User: Here is a 64-residue minibinder for the CRISPR-associated endoribonuclease Cas2 from Ignicoccus.

Target: MEGVYVIVSYDIKDDRKRLKVMKRLLALGFSRLQKSVYVRRGSRGDAKDAFNATVKYLDDGDKLFIIVVSDKEFREAWAVEGKVG

Starting design: MKTLDLELTAKSDGKEKTASLTIEVDDDDDTTGTEFRTINGRPAVVFVDYKDGRVKVTIFFLKN

This is the structural model for those sequences.
Amino acid sequence: MEGVYVIVSYDIKDDRKRLKVMKRLLALGFSRLQKSVYVRRGSRGDAKDAFNATVKYLDDGDKLFIIVVSDKEFREAWAVEGKVG
Amino acid sequence: MKTLDLELTAKSDGKEKTASLTIEVDDDDDTTGTEFRTINGRPAVVFVDYKDGRVKVTIFFLKN
């Protein structure tokens, strides 16, 4: 397998459509990275599959982002979590 | 709406790296967001999840 990661994030207002997008991504083998952000190791074809499976659920003003990164780019990610204030 | 100023410190490849990041969040609701920024001269995508006074930020650096 060619070692890329496909990352999908979305901002969908309608609760029902948002749930359908999540379920489609899970069915395609994506795992939750954080709220509304899903990731899968695979190939560029998996990005096309994710787009085709989810784009139909977007209404005006909704957003869908699909990003392909290399193994190195994925390993070099920064993540931080904590309380603010 | 409020603005959060974050100072991030991470070790990568045995080096300590830092970045400053400013994000906007909604005090009244959970906030999620995807932003494209330049951090330390590198293009990056930033995923933000803010809930109940807690924030999670994940940053992927992209090719130039």

How does it sit?

Advisor: All structures and outcomes here are computed, not measured. The binder's fifth strand pairs with the target's end segment, with backbone hydrogen bonds to W78, V80 and G82. Binder F36, F47 and F60 cover a largely hydrophobic target surface including I7, V37, F65 and I67, while several side chains surround target W78. Each trial is compared with the template, the best design so far.

User: What do R54Q and L62D do?

Advisor: They are predicted to destabilize the complex. In the template, R54 rests against target G82 and K83, and loop residue L62 grazes target I67, V69 and E73. Aspartate may suit those greasy and acidic neighbors poorly, but the variant's placement is too uncertain to tell.

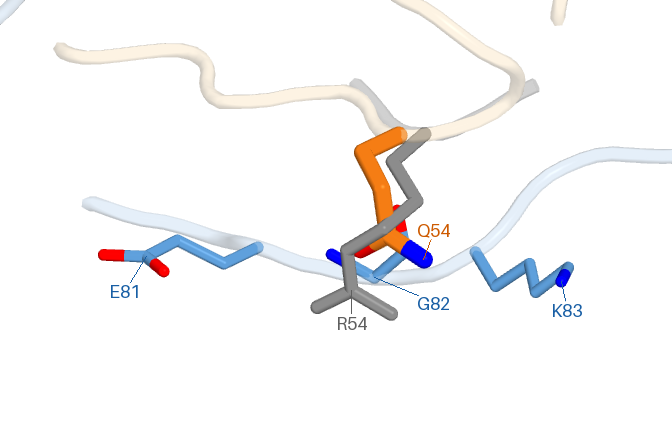
R54Q beside target E81, G82 and K83, with the old side chain gray, the new one orange and target residues blue. In every panel, a dashed line is a polar contact in that particular model; some don't hold up in repeat predictions, and the text doesn't count them.

User: And N40P, V55M and F61I?

Advisor: The prediction is a destabilized complex. V55 normally pairs with target G82 and touches V84, while F61 and, faintly, N40 meet target W78. No reliable arrangement emerges to show what replaces these contacts.

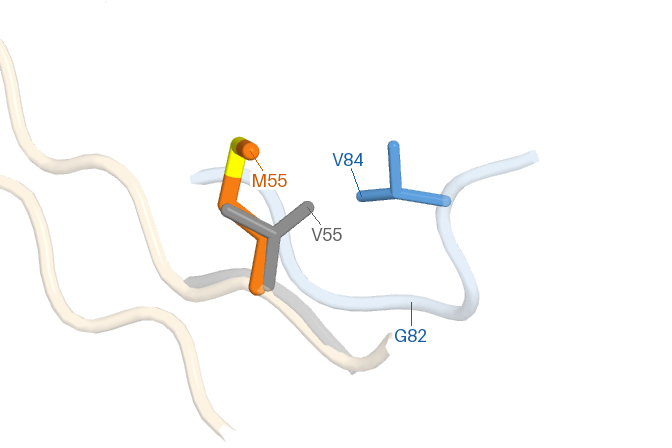
V55M with target G82 and V84.

User: What about K56T, T58I and I59L?

Advisor: These fifth-strand substitutions are predicted to destabilize the complex. T56 loses lysine's hydrogen bond to the target L33 backbone and its contact with E81. I58 touches target Q34 but lacks threonine's hydrogen bond to it, while L59 stays paired with target W78. The lost polar bonds may be the cost.

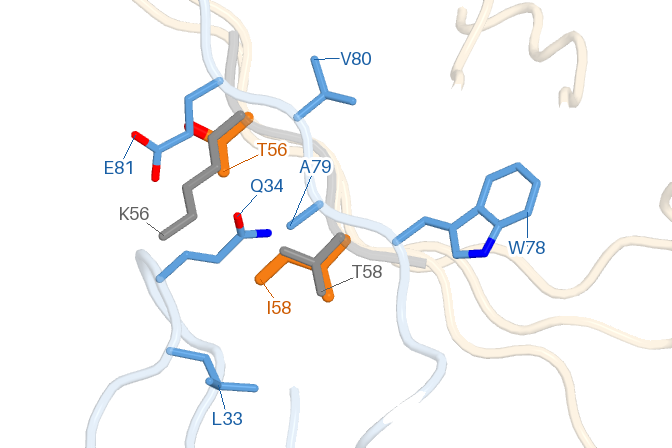
K56T and T58I with target L33, Q34, W78 and E81.

User: How do V45P, F61Y and L62Y fare?

Advisor: Strong destabilization is predicted, with no dependable binding position. The template's V45 and L62 brush target I67, and F61 meets target W78. Proline lacks a backbone hydrogen-bond donor and could disrupt the fourth strand, though its effect is not isolated.

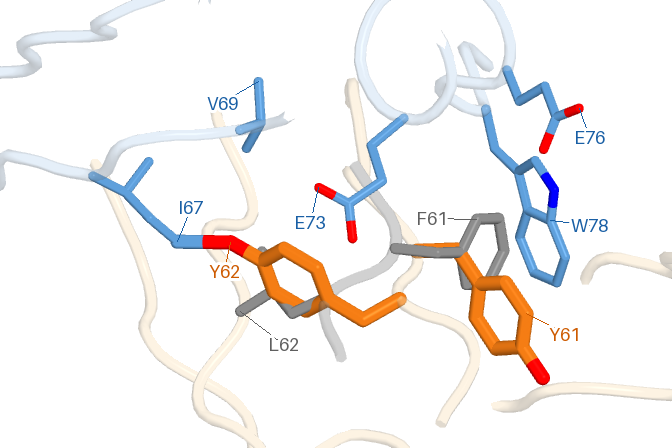
F61Y and L62Y with target I67, V69, E73 and W78.

User: And F47Q with R54K?

Advisor: The pair is predicted to destabilize the complex greatly, leaving its geometry unresolved. R54K keeps the charge near target K83, but F47Q removes a ring covering target I7, S9 and V37. Polar glutamine plausibly fits that patch badly.

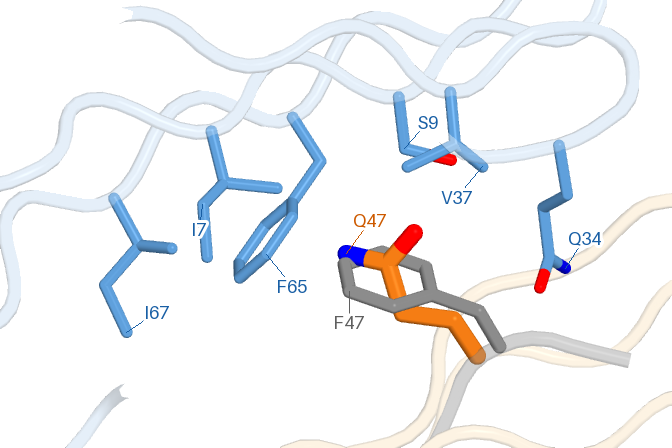
F47Q with target I7, S9, Q34 and V37.

User: What about R54Y and V55I?

Advisor: They are predicted to stabilize the complex, and become part of the template. Y54 keeps arginine's contacts with target G82 and K83, and also lies against E81 and hydrogen-bonds to it, which may explain the gain. I55, another strand-friendly branched residue, preserves valine's contacts with target G82 and V84.

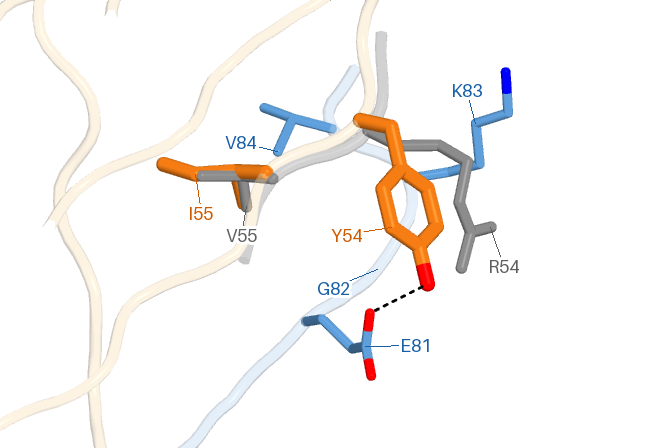
V55I and R54Y with target E81 through V84.

User: What happens with A10V, T34L and G53F?

Advisor: Predicted stability is about unchanged, so the template stays. V10 still touches target W78, and F53 keeps the backbone bond to target V84. L34 retains target F65 but loses the hydrogen bond to S9. New contacts from binder V45 and F47 to target F65 may compensate.

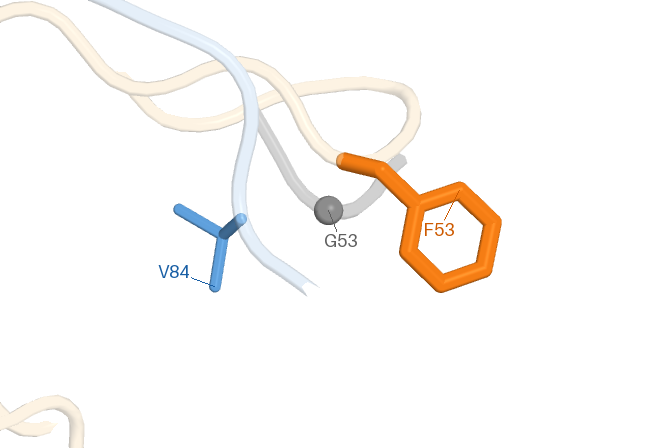
G53F with target V84.

User: And A10G, T32I and D49H?

Advisor: This set is predicted to stabilize the complex and is carried forward. I32 and H49 lie against target K35, as their predecessors do. G10 largely withdraws from target W78, perhaps making room for binder K11's new backbone hydrogen bond to it. Binder D13 also gains a salt bridge with target K72.

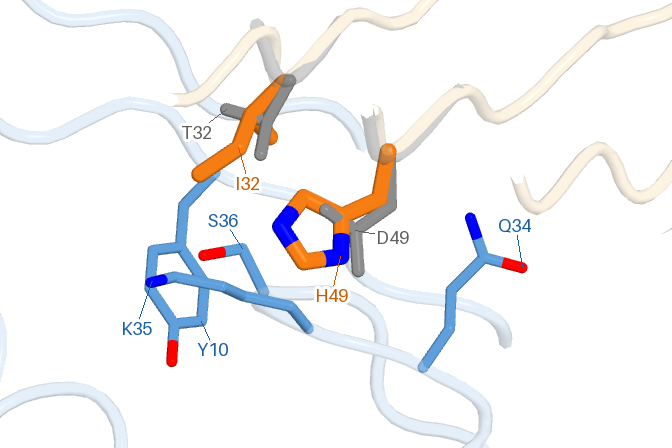
T32I and D49H with target Y10, Q34, K35 and S36.

User: How about F47M, H49Q and T58L?

Advisor: The complex is predicted to be strongly destabilized. Q49 adds a hydrogen bond to the target K35 backbone, but M47 loses phenylalanine's contact with target I67 and its backbone bond to Q34. L58 cannot make threonine's hydrogen bond to Q34 either. Losing both bonds to this glutamine may matter.

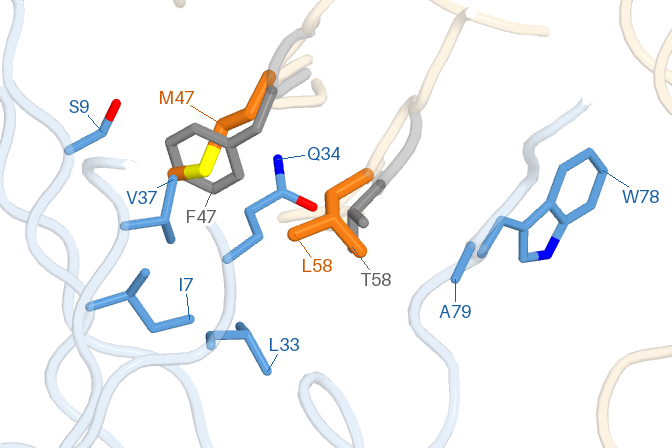
F47M and T58L with target I7, S9, L33, Q34 and V37.

User: What do D13E and F36A do?

Advisor: They are predicted to destabilize the complex. The longer E13 loses the salt bridge to target K72, and A36 no longer reaches target F65 and I67, probably leaving that hydrophobic surface less covered.

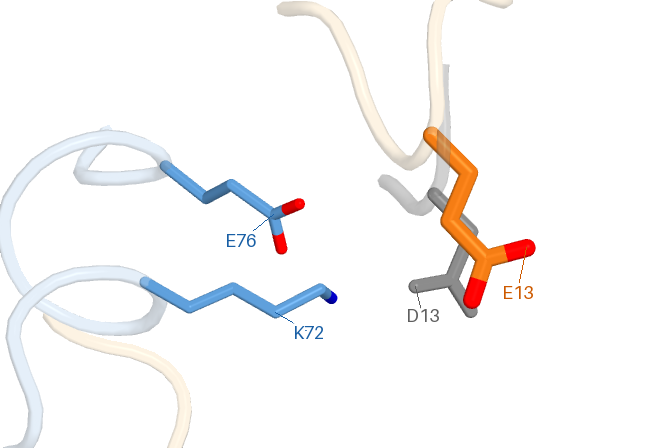
D13E with target K72 and E76.

User: And L6F with K56E?

Advisor: Destabilization is predicted. Position 6 only grazes the target with either side chain. K56E, however, turns a salt bridge with target E81 into a meeting of like charges and drops the hydrogen bond to target L33, making it the likelier cause.

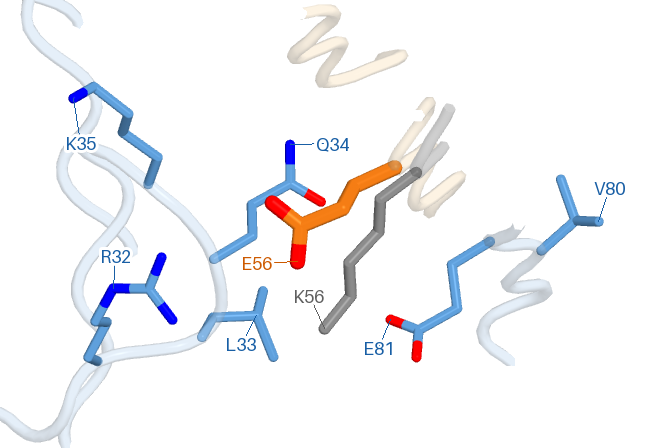
K56E with target L33, Q34 and E81.

User: What about S12L and N40L?

Advisor: Together they are predicted to stabilize the complex, giving a new template. Loop residue L40 settles against target W78, which asparagine only skims, and L12 reaches it lightly. Nonpolar cover for the tryptophan probably helps, although binder A19 loses touch with it.

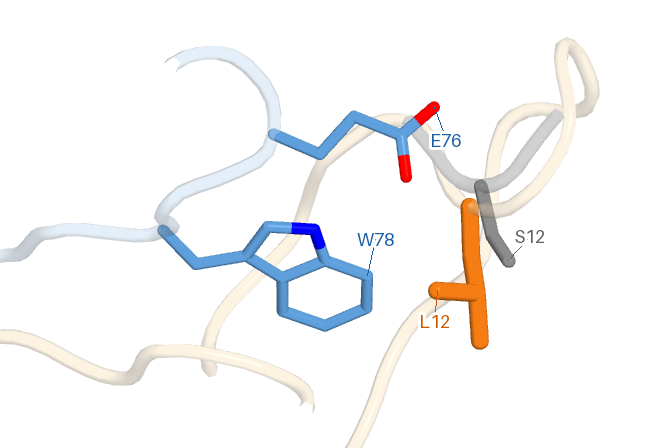
S12L with target E76 and W78.

User: How do G10K and L12V fare?

Advisor: A destabilized complex is predicted. K10 gains hydrogen bonds to the target backbone at R75 and A77, while V12 loses a faint contact with target E76. Binder K11's bond to target W78 and D13's salt bridge disappear, suggesting an unfavorable shift in this stretch.

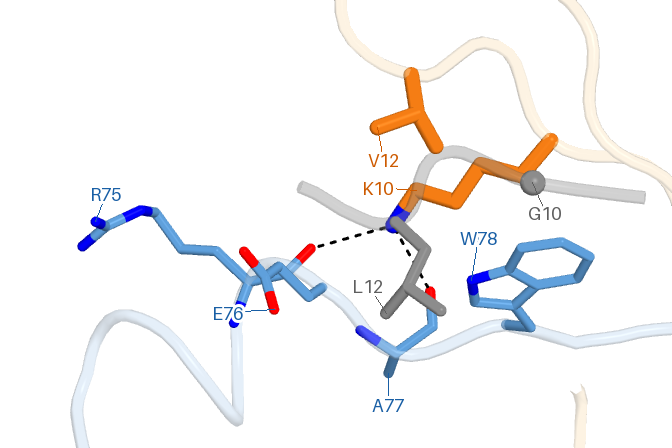
G10K and L12V with target R75 through W78.

User: And L4Y with D13N?

Advisor: They are predicted to leave stability much as it is, and are not kept. Y4 touches target V84 as leucine does. N13 trades the salt bridge with target K72 for a hydrogen bond and removes the like charge near target E76, so the charge here seems dispensable.

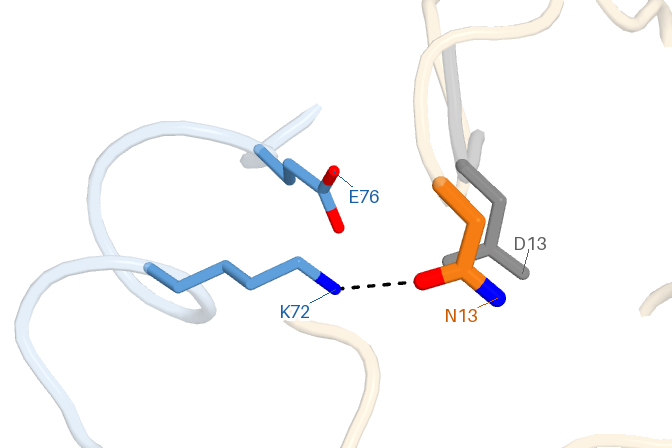
D13N with target K72 and E76.

User: What about G53V and I55Y?

Advisor: Little change in stability is predicted, so the template stands. Both keep their backbone bonds. V53 adds contact with target K83, and Y55 spreads along target V80 through V84, but binder L4 loses V84 and F47 loses target I67. The gains and losses may cancel.

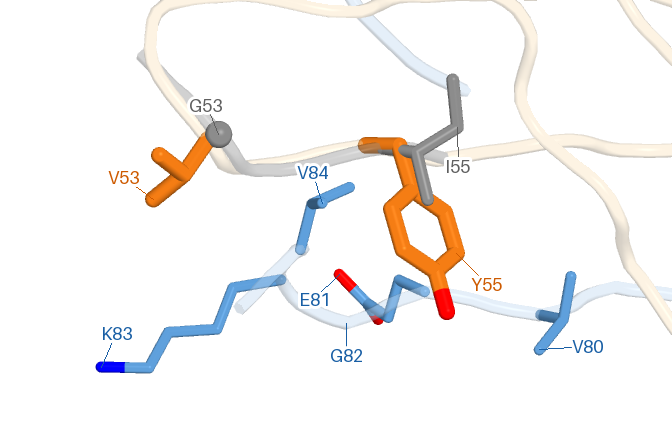
I55Y and G53V with target V80 through V84.

User: And L12A with Y50N?

Advisor: These are predicted to destabilize the complex greatly. A12 only skims target W78 and no longer reaches E76. On the fourth strand, N50 gives up tyrosine's contact with target V84. Both shrink side chains near the target's end segment, perhaps weakening its support.

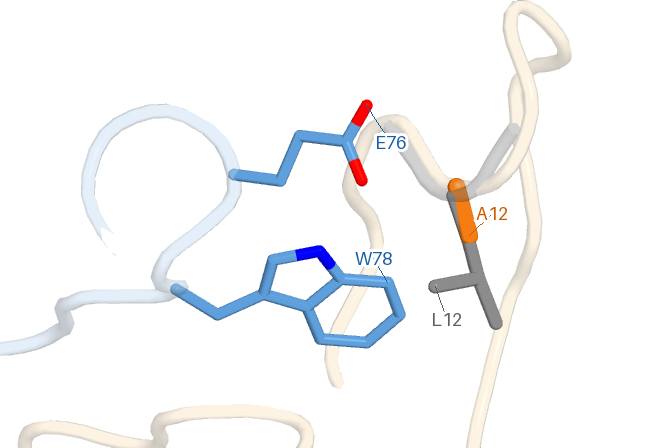
L12A with target E76 and W78.

User: What do V48A, D52L and I59K do?

Advisor: The prediction is strong destabilization, which the contacts do little to explain. Position 48 still grazes target Q34, position 52 still has no lasting contact, and K59 stays paired with target W78 while also leaning on it. Elsewhere, binder L8 loses target A79 and Y54 loses target K83.

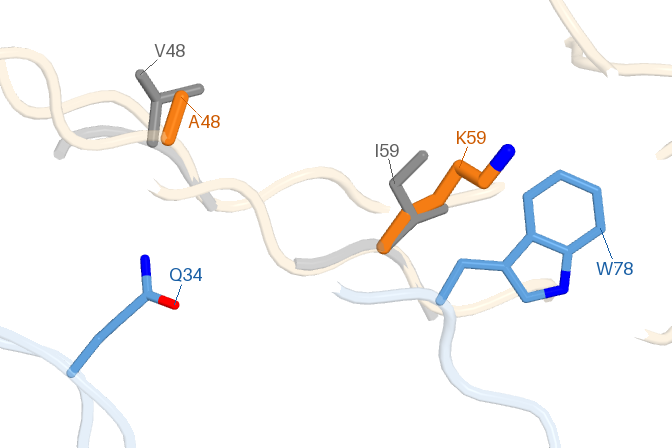
I59K and V48A with target Q34 and W78.

User: Which design is best overall?

Advisor: The template carrying A10G, S12L, T32I, N40L, D49H, R54Y and V55I. Its modelled interface is confident, and its complex is predicted to be far more stable than the starting one.

Final design: MKTLDLELTGKLDGKEKTASLTIEVDDDDDTIGTEFRTILGRPAVVFVHYKDGYIKVTIFFLKN

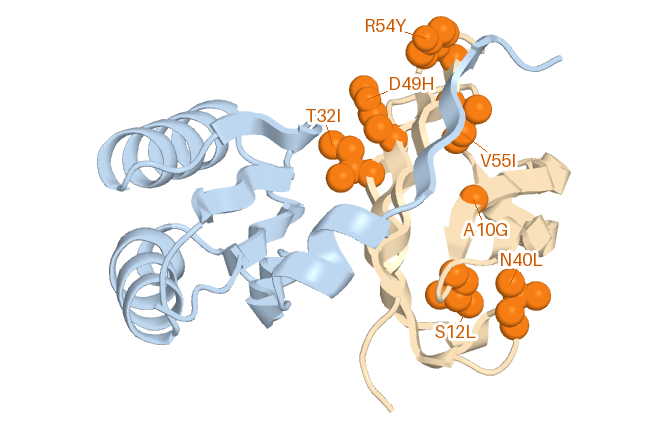
The whole final complex, with the target pale blue, the binder pale orange and side chains that differ from the start as orange spheres.

User: What does this target want from a binder?

Advisor: The predictions favor a strand that pairs with target W78, V80 and G82 through binder positions 59, 57 and 55. They favor phenylalanines at 36, 47 and 60 over the hydrophobic patch, though 60 is never varied. K56 and T58 supply hydrogen bonds to target L33 and Q34, with K56 and Y54 also engaging target E81. Around target W78, the preferred combination is leucines at 12 and 40 with glycine at 10, and Y50 helps cover target V84.

Positions 4, 13 and 53 tolerate some change. The predictions disfavor an acid at 56, nonpolar replacements at 58, lysine at 59, and smaller side chains at 12, 36, 47 or 50. Because substitutions always come in groups, each single-position preference remains an inference.